The target is a DarT domain-containing protein from Bacillales, possibly just one domain of it: MKLYHFSENPDIQRFVPRQLPYRLHEPAMVWAIDERRACNYYFPRDCPRVCFWTEAETTAEDRERFFGFSRASHIVAVEAGWLDRIRDAKLYRYAFEPGPFESYDGNAGYYVARHEVEPASVERVDDCLGLLAAAGVEVRVTPSLHPLKEALPASTVNFSMIRMANARPEP

The starting design is an 82-residue minibinder: MDEKEKILKKLIKMIKKAFVEYKKGKISAPSFLEFANELLSLIFELIREMRKEGEKPDKELVREVFELKEEFDEIPEDFLRQ

Predicted structure:
């Protein structure tokens, strides 16, 4: 199993634990995400997106309501206004062996290392939509994320909503 | 009916208290997210149960829960991109 980290920098040889500027008391860490959730990050920085997927407890009604005829188990919805930026995005996906990392939440898929970690490999991602398609993830390009934002919380579908402050305003 | 809403309020209060401690740097981001996501799972299950029984959870409480989840979903973005 591989763990992933993302950057616009192609030349990272070692990931040194770092602190975010607004978290100065927190120990420095290298963060990685597992393959299952990595697809939520195949996007330019700050791209608003609603990611949702089925779980064992997802009802047939909710499966039909949110997935319809789709055979995907994981969907990422983005707004039409971001489509050009998504198509033009260039990023690097760094892969790690899991050994140096500690699992913090299997559902969320986050892992941290408290020491320097060398990546096992790096892949240039210059076709985010292609990588999502190859992973079996359905991408929905929609005029507004607001309807999904309102509907998902009442459902049995699991979800993550990222950078929603950059989405179109509510009507 | 009133009892489930009291539990919902208690769970939200627990998350908010932990979030304040996280913002102060007293709880690490991974530890906070593990705790918060566990409590959010309980909150969503409770909301589903209330709706299945024909009860309507307070709209303001539901909105507050999802505003918190939205904030928590932002935390990994900065850590996962160097």
């Amino acid at each position: 199993m591989k763990l992933y980290h993302f950057s616009e920098n192609p030349d990272i040889q070692r990931f040194v634990p770092r602190q975010l500027p607004y978290r100065l008391h927190e120990p420095a860490m290298v963060w990685a995400i597992d393959e299952r959730r990595a697809c939520n990050y195949y996007f330019p920085r700050d791209c608003p997106r609603v990611c949702f997927w089925t779980e064992a407890e997802t009802t047939a009604e909710d499966r039909e309501r949110f997935f319809g005829f789709s055979r995907a188990s994981h969907i990422v919805a983005v707004e039409a206004g971001w489509l050009d930026r998504i198509r033009d995005a260039k990023l690097y996906r760094y892969a790690f062996e899991p050994g140096p990392f500690e699992s913090y939440d299997g559902n969320a898929g986050y892992y941290v290392a408290r020491h320097e970690v060398e990546p096992a490999s790096v892949e240039r991602v210059d076709d985010c939509l292609g990588l999502l398609a190859a992973a079996g993830v359905e991408v929905r390009v929609t005029p507004s994320l607001h309807p999904l934002k309102e509907a998902l919380p009442a459902s049995t579908v699991n979800f993550s909503m990222i950078r929603m402050a950059n989405a179109r305003p509510e009507p | 009916m009133d009892e489930k809403e009291k539990i919902l309020k208690k769970l939200i209060k627990m998350i908010k208290k932990a979030f304040v401690e996280y913002k102060k740097g007293k709880i690490s981001a991974p530890s906070f997210l593990e705790f918060a996501n566990e409590l959010l799972s309980l909150i969503f299950e409770l909301i589903r149960e209330m709706r299945k029984e024909g009860e309507k959870p307070d709209k303001e409480l539901v909105r507050e829960v999802f505003e918190l989840k939205e904030e928590f979903d932002e935390i990994p973005e900065d850590f996962l991109r160097q």

The site includes an aromatic patch on the target (Trp31, Tyr104, Tyr110), a loop bearing Arg23 and Glu26, and a stretch from Lys149 to Met164. The binder meets it mainly with its second and third helices, while its tail lies along target Phe6 and Arg18. All structures and outcomes here are computed from models of the binding interface, not measured. Each candidate is made from the parent sequence, the best design so far, and compared with it.

Problem: What does A29S do in the binder's second helix?

Solution: It is predicted to boost binding. Ala29 rests against target Trp31 and hydrogen-bonds to target Glu26 through its backbone. Serine keeps both contacts and adds a side-chain hydrogen bond to Glu26, a likely benefit for very little extra bulk. A29S joins the parent sequence.

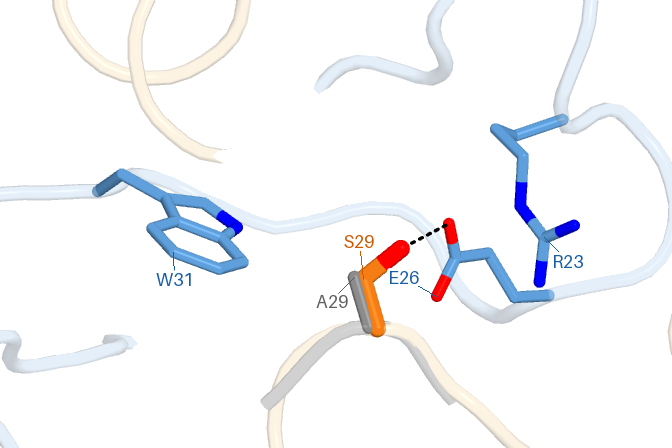
A29S is shown with the old side chain in gray, the new one in orange, and target Arg23, Glu26 and Trp31 in blue. Dashes in these pictures mark polar contacts in a single prediction; a bond that most other predictions lack is treated as absent in the text.

Problem: How does D73H fare in the third helix?

Solution: It scores far below the parent sequence. Asp73 sits against target Ser160 and hydrogen-bonds to the backbone of Met161. The candidate cannot be placed reliably, perhaps because a bulky ring is a poor substitute for a compact carboxylate.

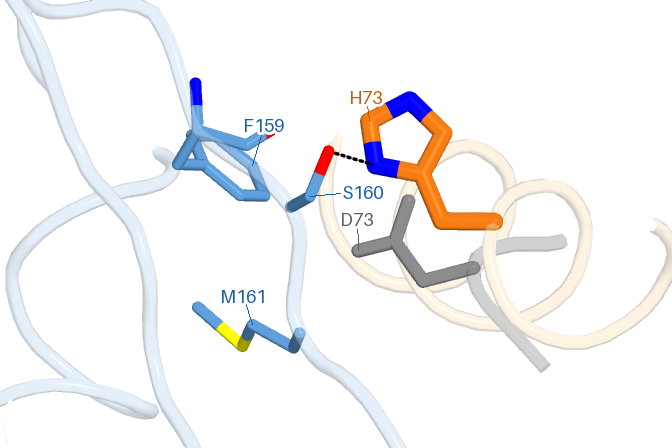
D73H appears beside target Phe159, Ser160 and Met161.

Problem: What happens with K69T in the third helix and R81K in the tail?

Solution: The pair is predicted to bind much worse. Lys69 hydrogen-bonds to the backbone of target Phe159, and Arg81 to that of target Tyr41 and Phe43. Shorter side chains may not reach these partners, but the new binding arrangement is uncertain and neither mutation can be singled out.

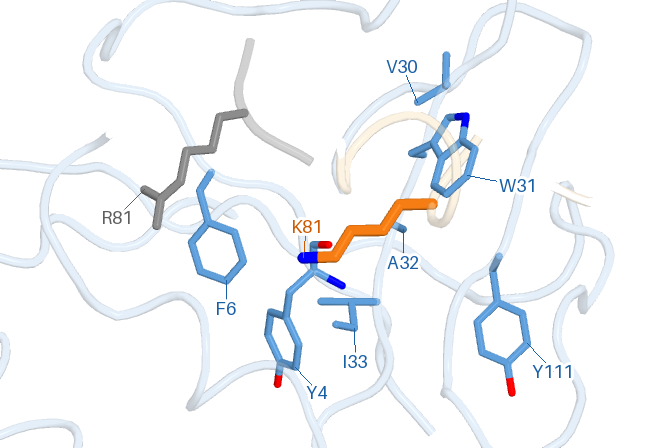
R81K is overlaid on the parent's pose, near target Phe6, Trp31 and Ile33.

Problem: What about Y22R in the first helix with E70D in the third?

Solution: Predicted binding falls sharply. Tyr22 lies against target Arg23, and arginine keeps that contact but brings like charges together. Glu70 forms a salt bridge with target Lys149 and touches Met164, whereas the shorter aspartate hardly reaches either. Repulsion, lost reach or both could be responsible.

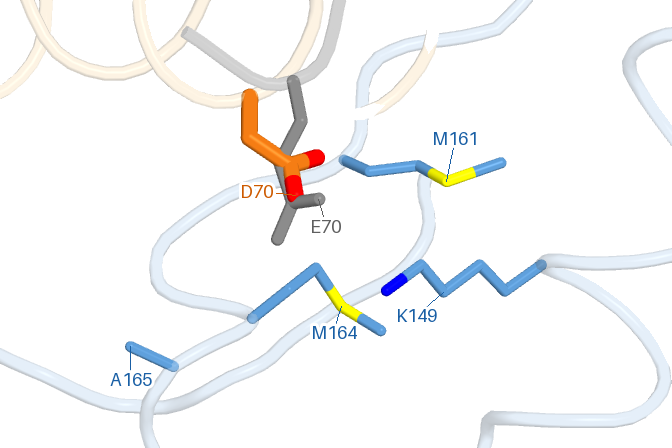
E70D is shown with target Lys149, Met161 and Met164.

Problem: How does the third helix take K69L and E74K?

Solution: Together they are predicted to be very harmful. Leucine cannot make Lys69's side-chain hydrogen bond to target Phe159, and E74K puts a positive charge where Glu74 pairs with target Arg163. Both are plausible causes, though no dependable model of the complex emerges.

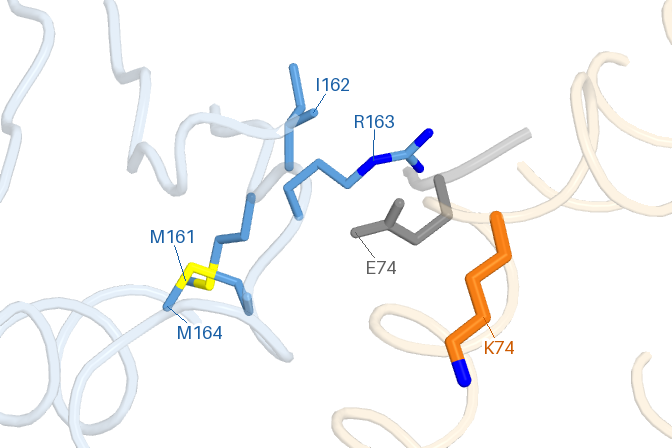
E74K is overlaid on the parent's pose, beside target Ile162 and Arg163.

Problem: What does P30E do in the second helix?

Solution: It is predicted to diminish binding greatly. Pro30 nestles among target Met29, Trp31, Tyr104 and Val112. Glutamate keeps only Tyr104, and binder Ser29 and Leu33 also come away from Trp31. This largely nonpolar patch seems a poor home for a charge.

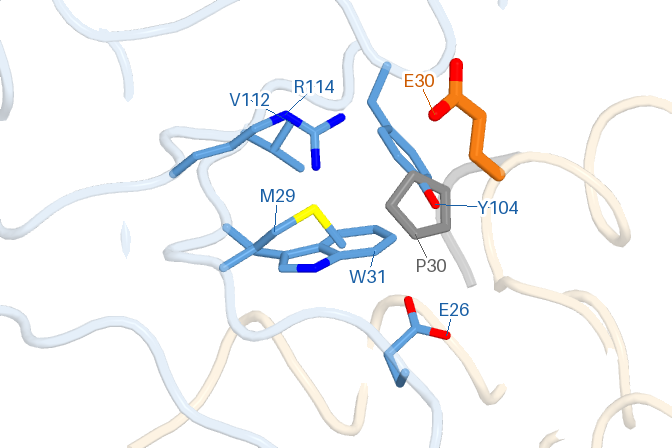
P30E appears with target Met29, Trp31, Tyr104 and Val112.

Problem: What comes of pairing K23Q, in the first helix, with S29N?

Solution: The candidate scores far below the parent sequence. Lys23 only grazes the target, while Gln23 makes a backbone hydrogen bond to target His25. Asn29 bonds to target Glu26 and Tyr104. However, binder positions 29 and 30 leave target Trp31, and backbone bonds to target Arg23 disappear. The new polar contacts apparently do not cover these losses.

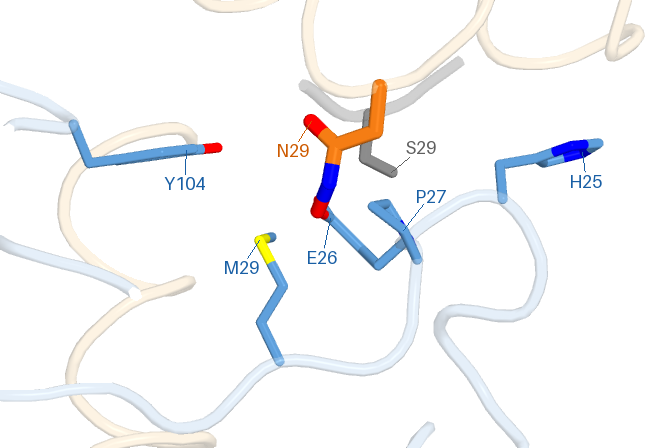
S29N is shown near target His25, Glu26 and Tyr104, with the old binder overlaid on the new pose.

Problem: How do S29V and R48N, both in the second helix, compare?

Solution: They are predicted to bind far worse. Valine still touches target Trp31 but lacks the hydroxyl that bonds to Glu26. Asn48 trades arginine's contact with target Thr156 for a hydrogen bond to the backbone of Ser155. Either exchange could carry the cost.

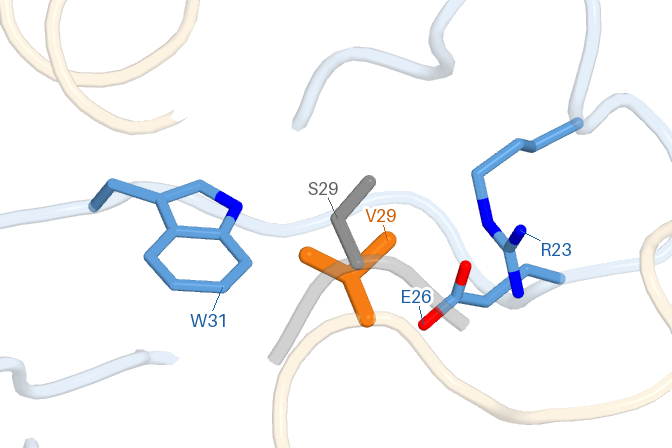
S29V sits beside target Arg23, Glu26 and Trp31.

Problem: What follows from E77H in the third helix and Q82L at the tail's tip?

Solution: Modelled binding drops steeply. Glu77 forms a salt bridge with target Arg49, which histidine is unlikely to replace. Gln82 lies among target His5, Phe15 and Arg18, a partly polar setting that may not suit leucine. The candidate's placement is too uncertain to confirm either idea.

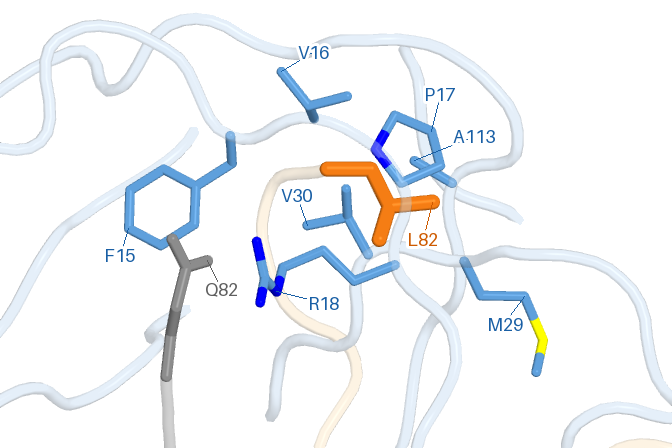
Q82L is overlaid on the parent's pose, near target Phe15, Pro17 and Arg18.

Problem: What happens when S29Q accompanies R81W?

Solution: This combination is predicted to be very harmful. Glutamine may be too long for serine's spot by target Glu26, and tryptophan may not reproduce Arg81's hydrogen bonds to the target backbone. Without a trustworthy structure, both remain guesses.

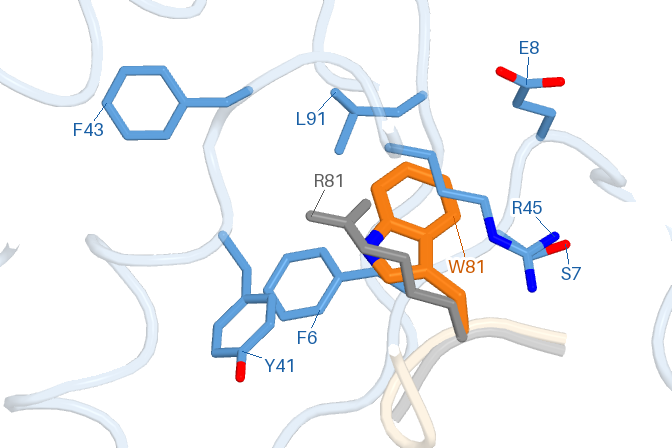
R81W is shown with target Tyr41, Phe43 and Arg45.

Problem: How does the second helix respond to L33R with R48N?

Solution: The candidate scores far below the parent sequence. Leu33 covers target Trp31 and Tyr110, so arginine would bring charge into a hydrophobic contact, while R48N shortens the side chain that meets target Thr156. The model settles on no clear arrangement, and the two effects cannot be separated.

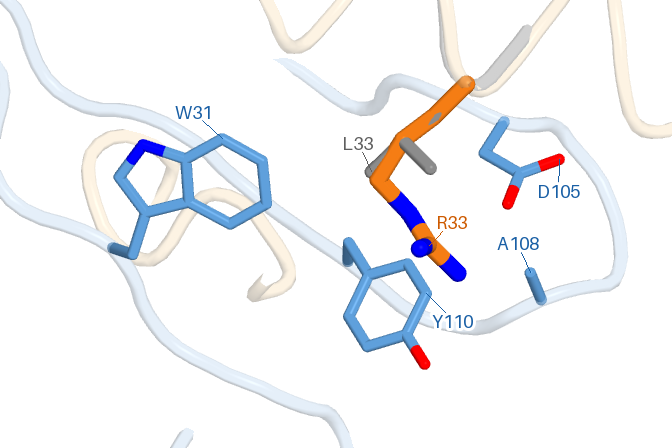
L33R is overlaid on the parent's pose, by target Trp31, Asp105 and Tyr110.

Problem: What about S28Y, in the loop before the second helix, with F66A in the third?

Solution: The pair is predicted to bind better. Ser28 scarcely meets the target, whereas tyrosine lies against target Pro27 and Met29. Ala66 still touches target Pro153, as phenylalanine did. Elsewhere, binder Ser29, Arg48 and Lys52 gain contacts with target Arg23, Glu55 and Thr59, respectively. The broader interface may explain the gain, though neither mutation is tested alone. Both enter the parent sequence.

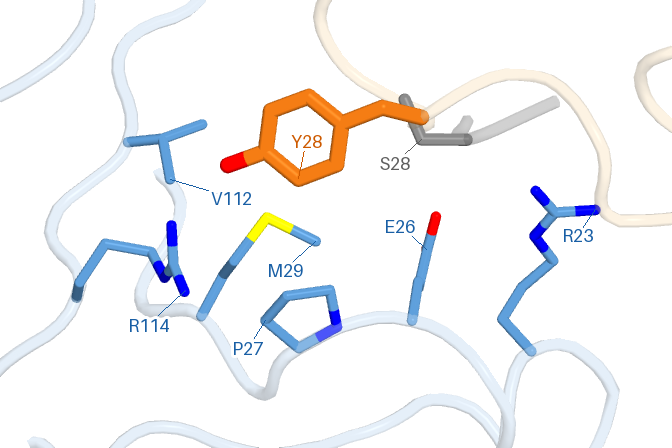
S28Y appears beside target Pro27, Met29 and Arg114.

Problem: What is the effect of Y22H with K69M?

Solution: They are predicted to diminish binding substantially. His22 turns from target Arg23 toward His25 and Glu26, and binder Tyr28 loses target Pro27 and Met29. Met69 stays against target Phe159 but cannot donate lysine's hydrogen bond. Either disturbance could matter.

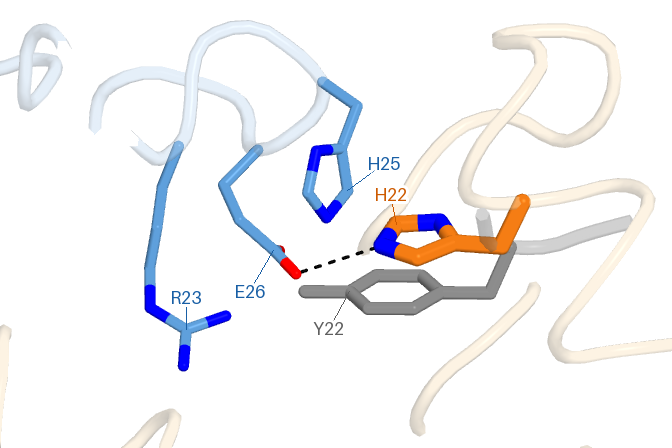
Y22H is shown with target Arg23, His25 and Glu26.

Problem: How do P30I and Q82D fare together?

Solution: They are predicted to be harmless, scoring about level with the parent sequence, which stays unchanged. Isoleucine keeps proline's contacts with target Trp31 and Val112 and swaps Met29 for Tyr110. Asp82 retains the backbone pairing with target Phe6 and adds a salt bridge to Arg18. Losses elsewhere, including binder Ser29's bond to target Arg23, may offset any gain.

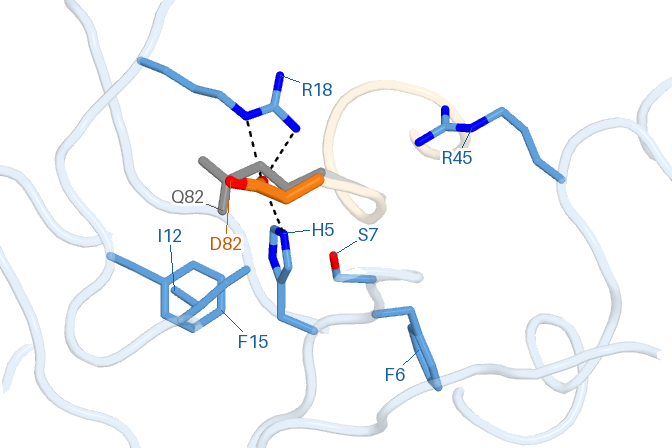
Q82D sits among target His5, Phe6, Phe15 and Arg18.

Problem: What results from S29E and K69Y?

Solution: The candidate is predicted to bind much worse. Tyr69 preserves a hydrogen bond to the backbone of target Phe159, but Glu29 makes no lasting contact, and binder Tyr22 and Ile27 let go of target Arg23. Repulsion from target Glu26 is a reasonable suspect, although K69Y may contribute.

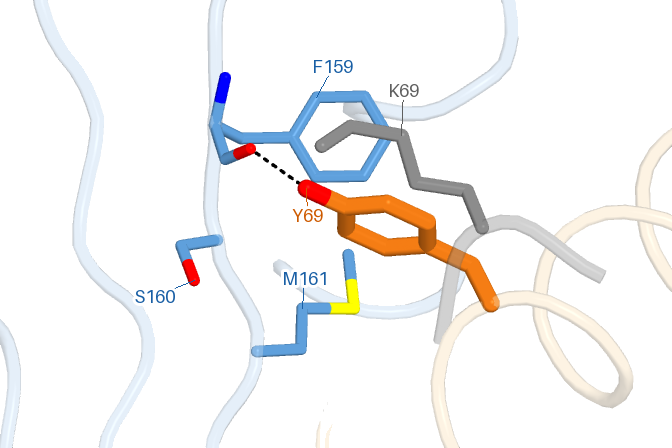
K69Y appears with target Phe159, Ser160 and Met161.

Problem: What do E70M and F79L do in the third helix?

Solution: They are predicted to be helpful. Met70 gives up the salt bridge to target Lys149 and instead lies against that residue and Met161. Leu79 keeps phenylalanine's contacts with target Leu20 and Trp31 and gains a backbone hydrogen bond to Arg18. A better nonpolar fit may outweigh some contacts lost by binder Asp78 and Gln82. Both mutations are carried forward, their separate shares unknown.

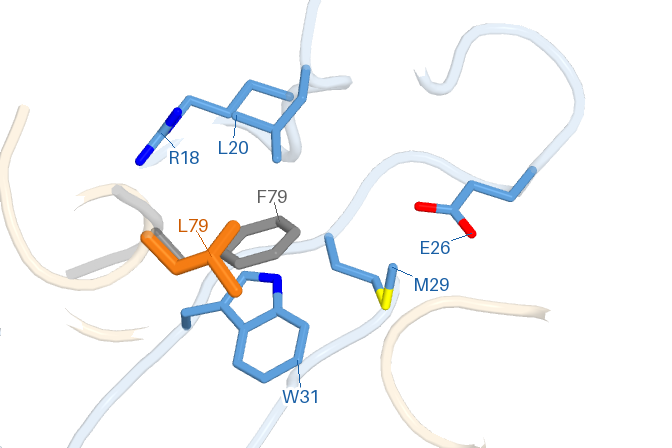
F79L is shown beside target Arg18, Leu20 and Trp31.

Problem: How does R48Y fare on its own?

Solution: It scores below the parent sequence. Arg48 now stretches across target Glu55, Glu57, Thr156 and Asn158, forming a salt bridge with Glu57. Tyrosine touches target Glu57, Thr59 and Thr156 but has no charge, which probably suits this acidic loop less well.

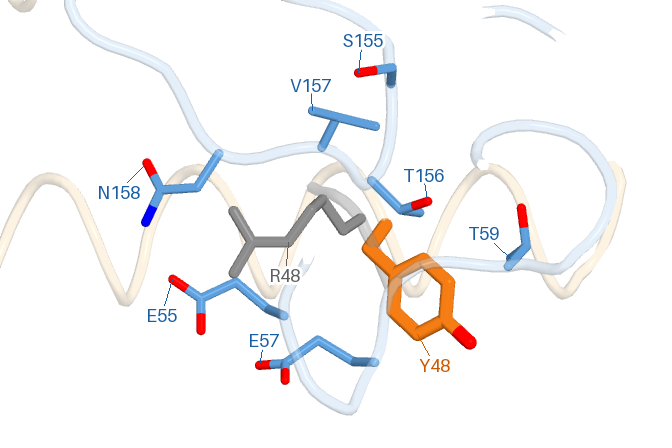
R48Y appears among target Glu55, Glu57, Thr59 and Thr156.

The best design carries S28Y, A29S, F66A, E70M and F79L, and is predicted to bind far better than the start, with a confidently modelled interface: MDEKEKILKKLIKMIKKAFVEYKKGKIYSPSFLEFANELLSLIFELIREMRKEGEKPDKELVREVAELKMEFDEIPEDLLRQ

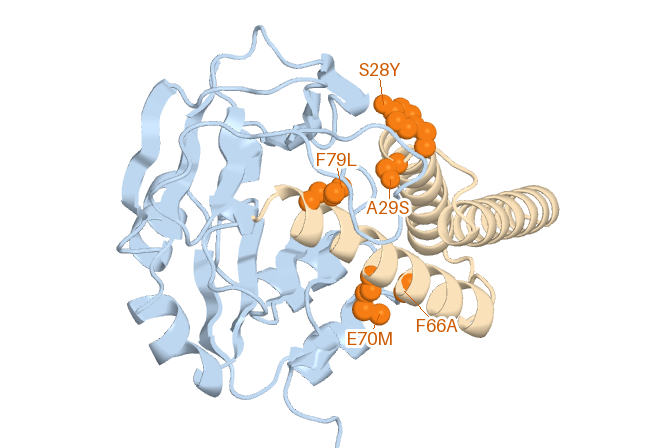
The final complex is shown with the target in pale blue, the binder in pale orange, and side chains that differ from the start as orange spheres.

Around target Trp31, the predictions favor nonpolar side chains at binder positions 30, 33, 79 and 80, and argue against a charge at 30 or 33. Beside target Glu26, they favor a small hydrogen-bonding serine at binder position 29. Every larger residue tried there scores far lower, though always alongside another mutation. Tyrosines at binder positions 22 and 28 cover the neighboring target loop.

Across the rest of the site, the favored binder has a positive Arg48 facing target Glu57, and acidic Glu74 and Glu77 facing target Arg163 and Arg49. It keeps Lys69, Asp73 and Arg81 for their hydrogen bonds, and its tail pairs with the backbone of target Phe6, ending in glutamine or possibly aspartate. Alanine appears sufficient at binder position 66, while at 70 reach seems to matter more than charge. Above all, the predictions discourage crowding the compact polar positions, introducing like charges beside the target's charged residues, and pulling the binder away from target Trp31.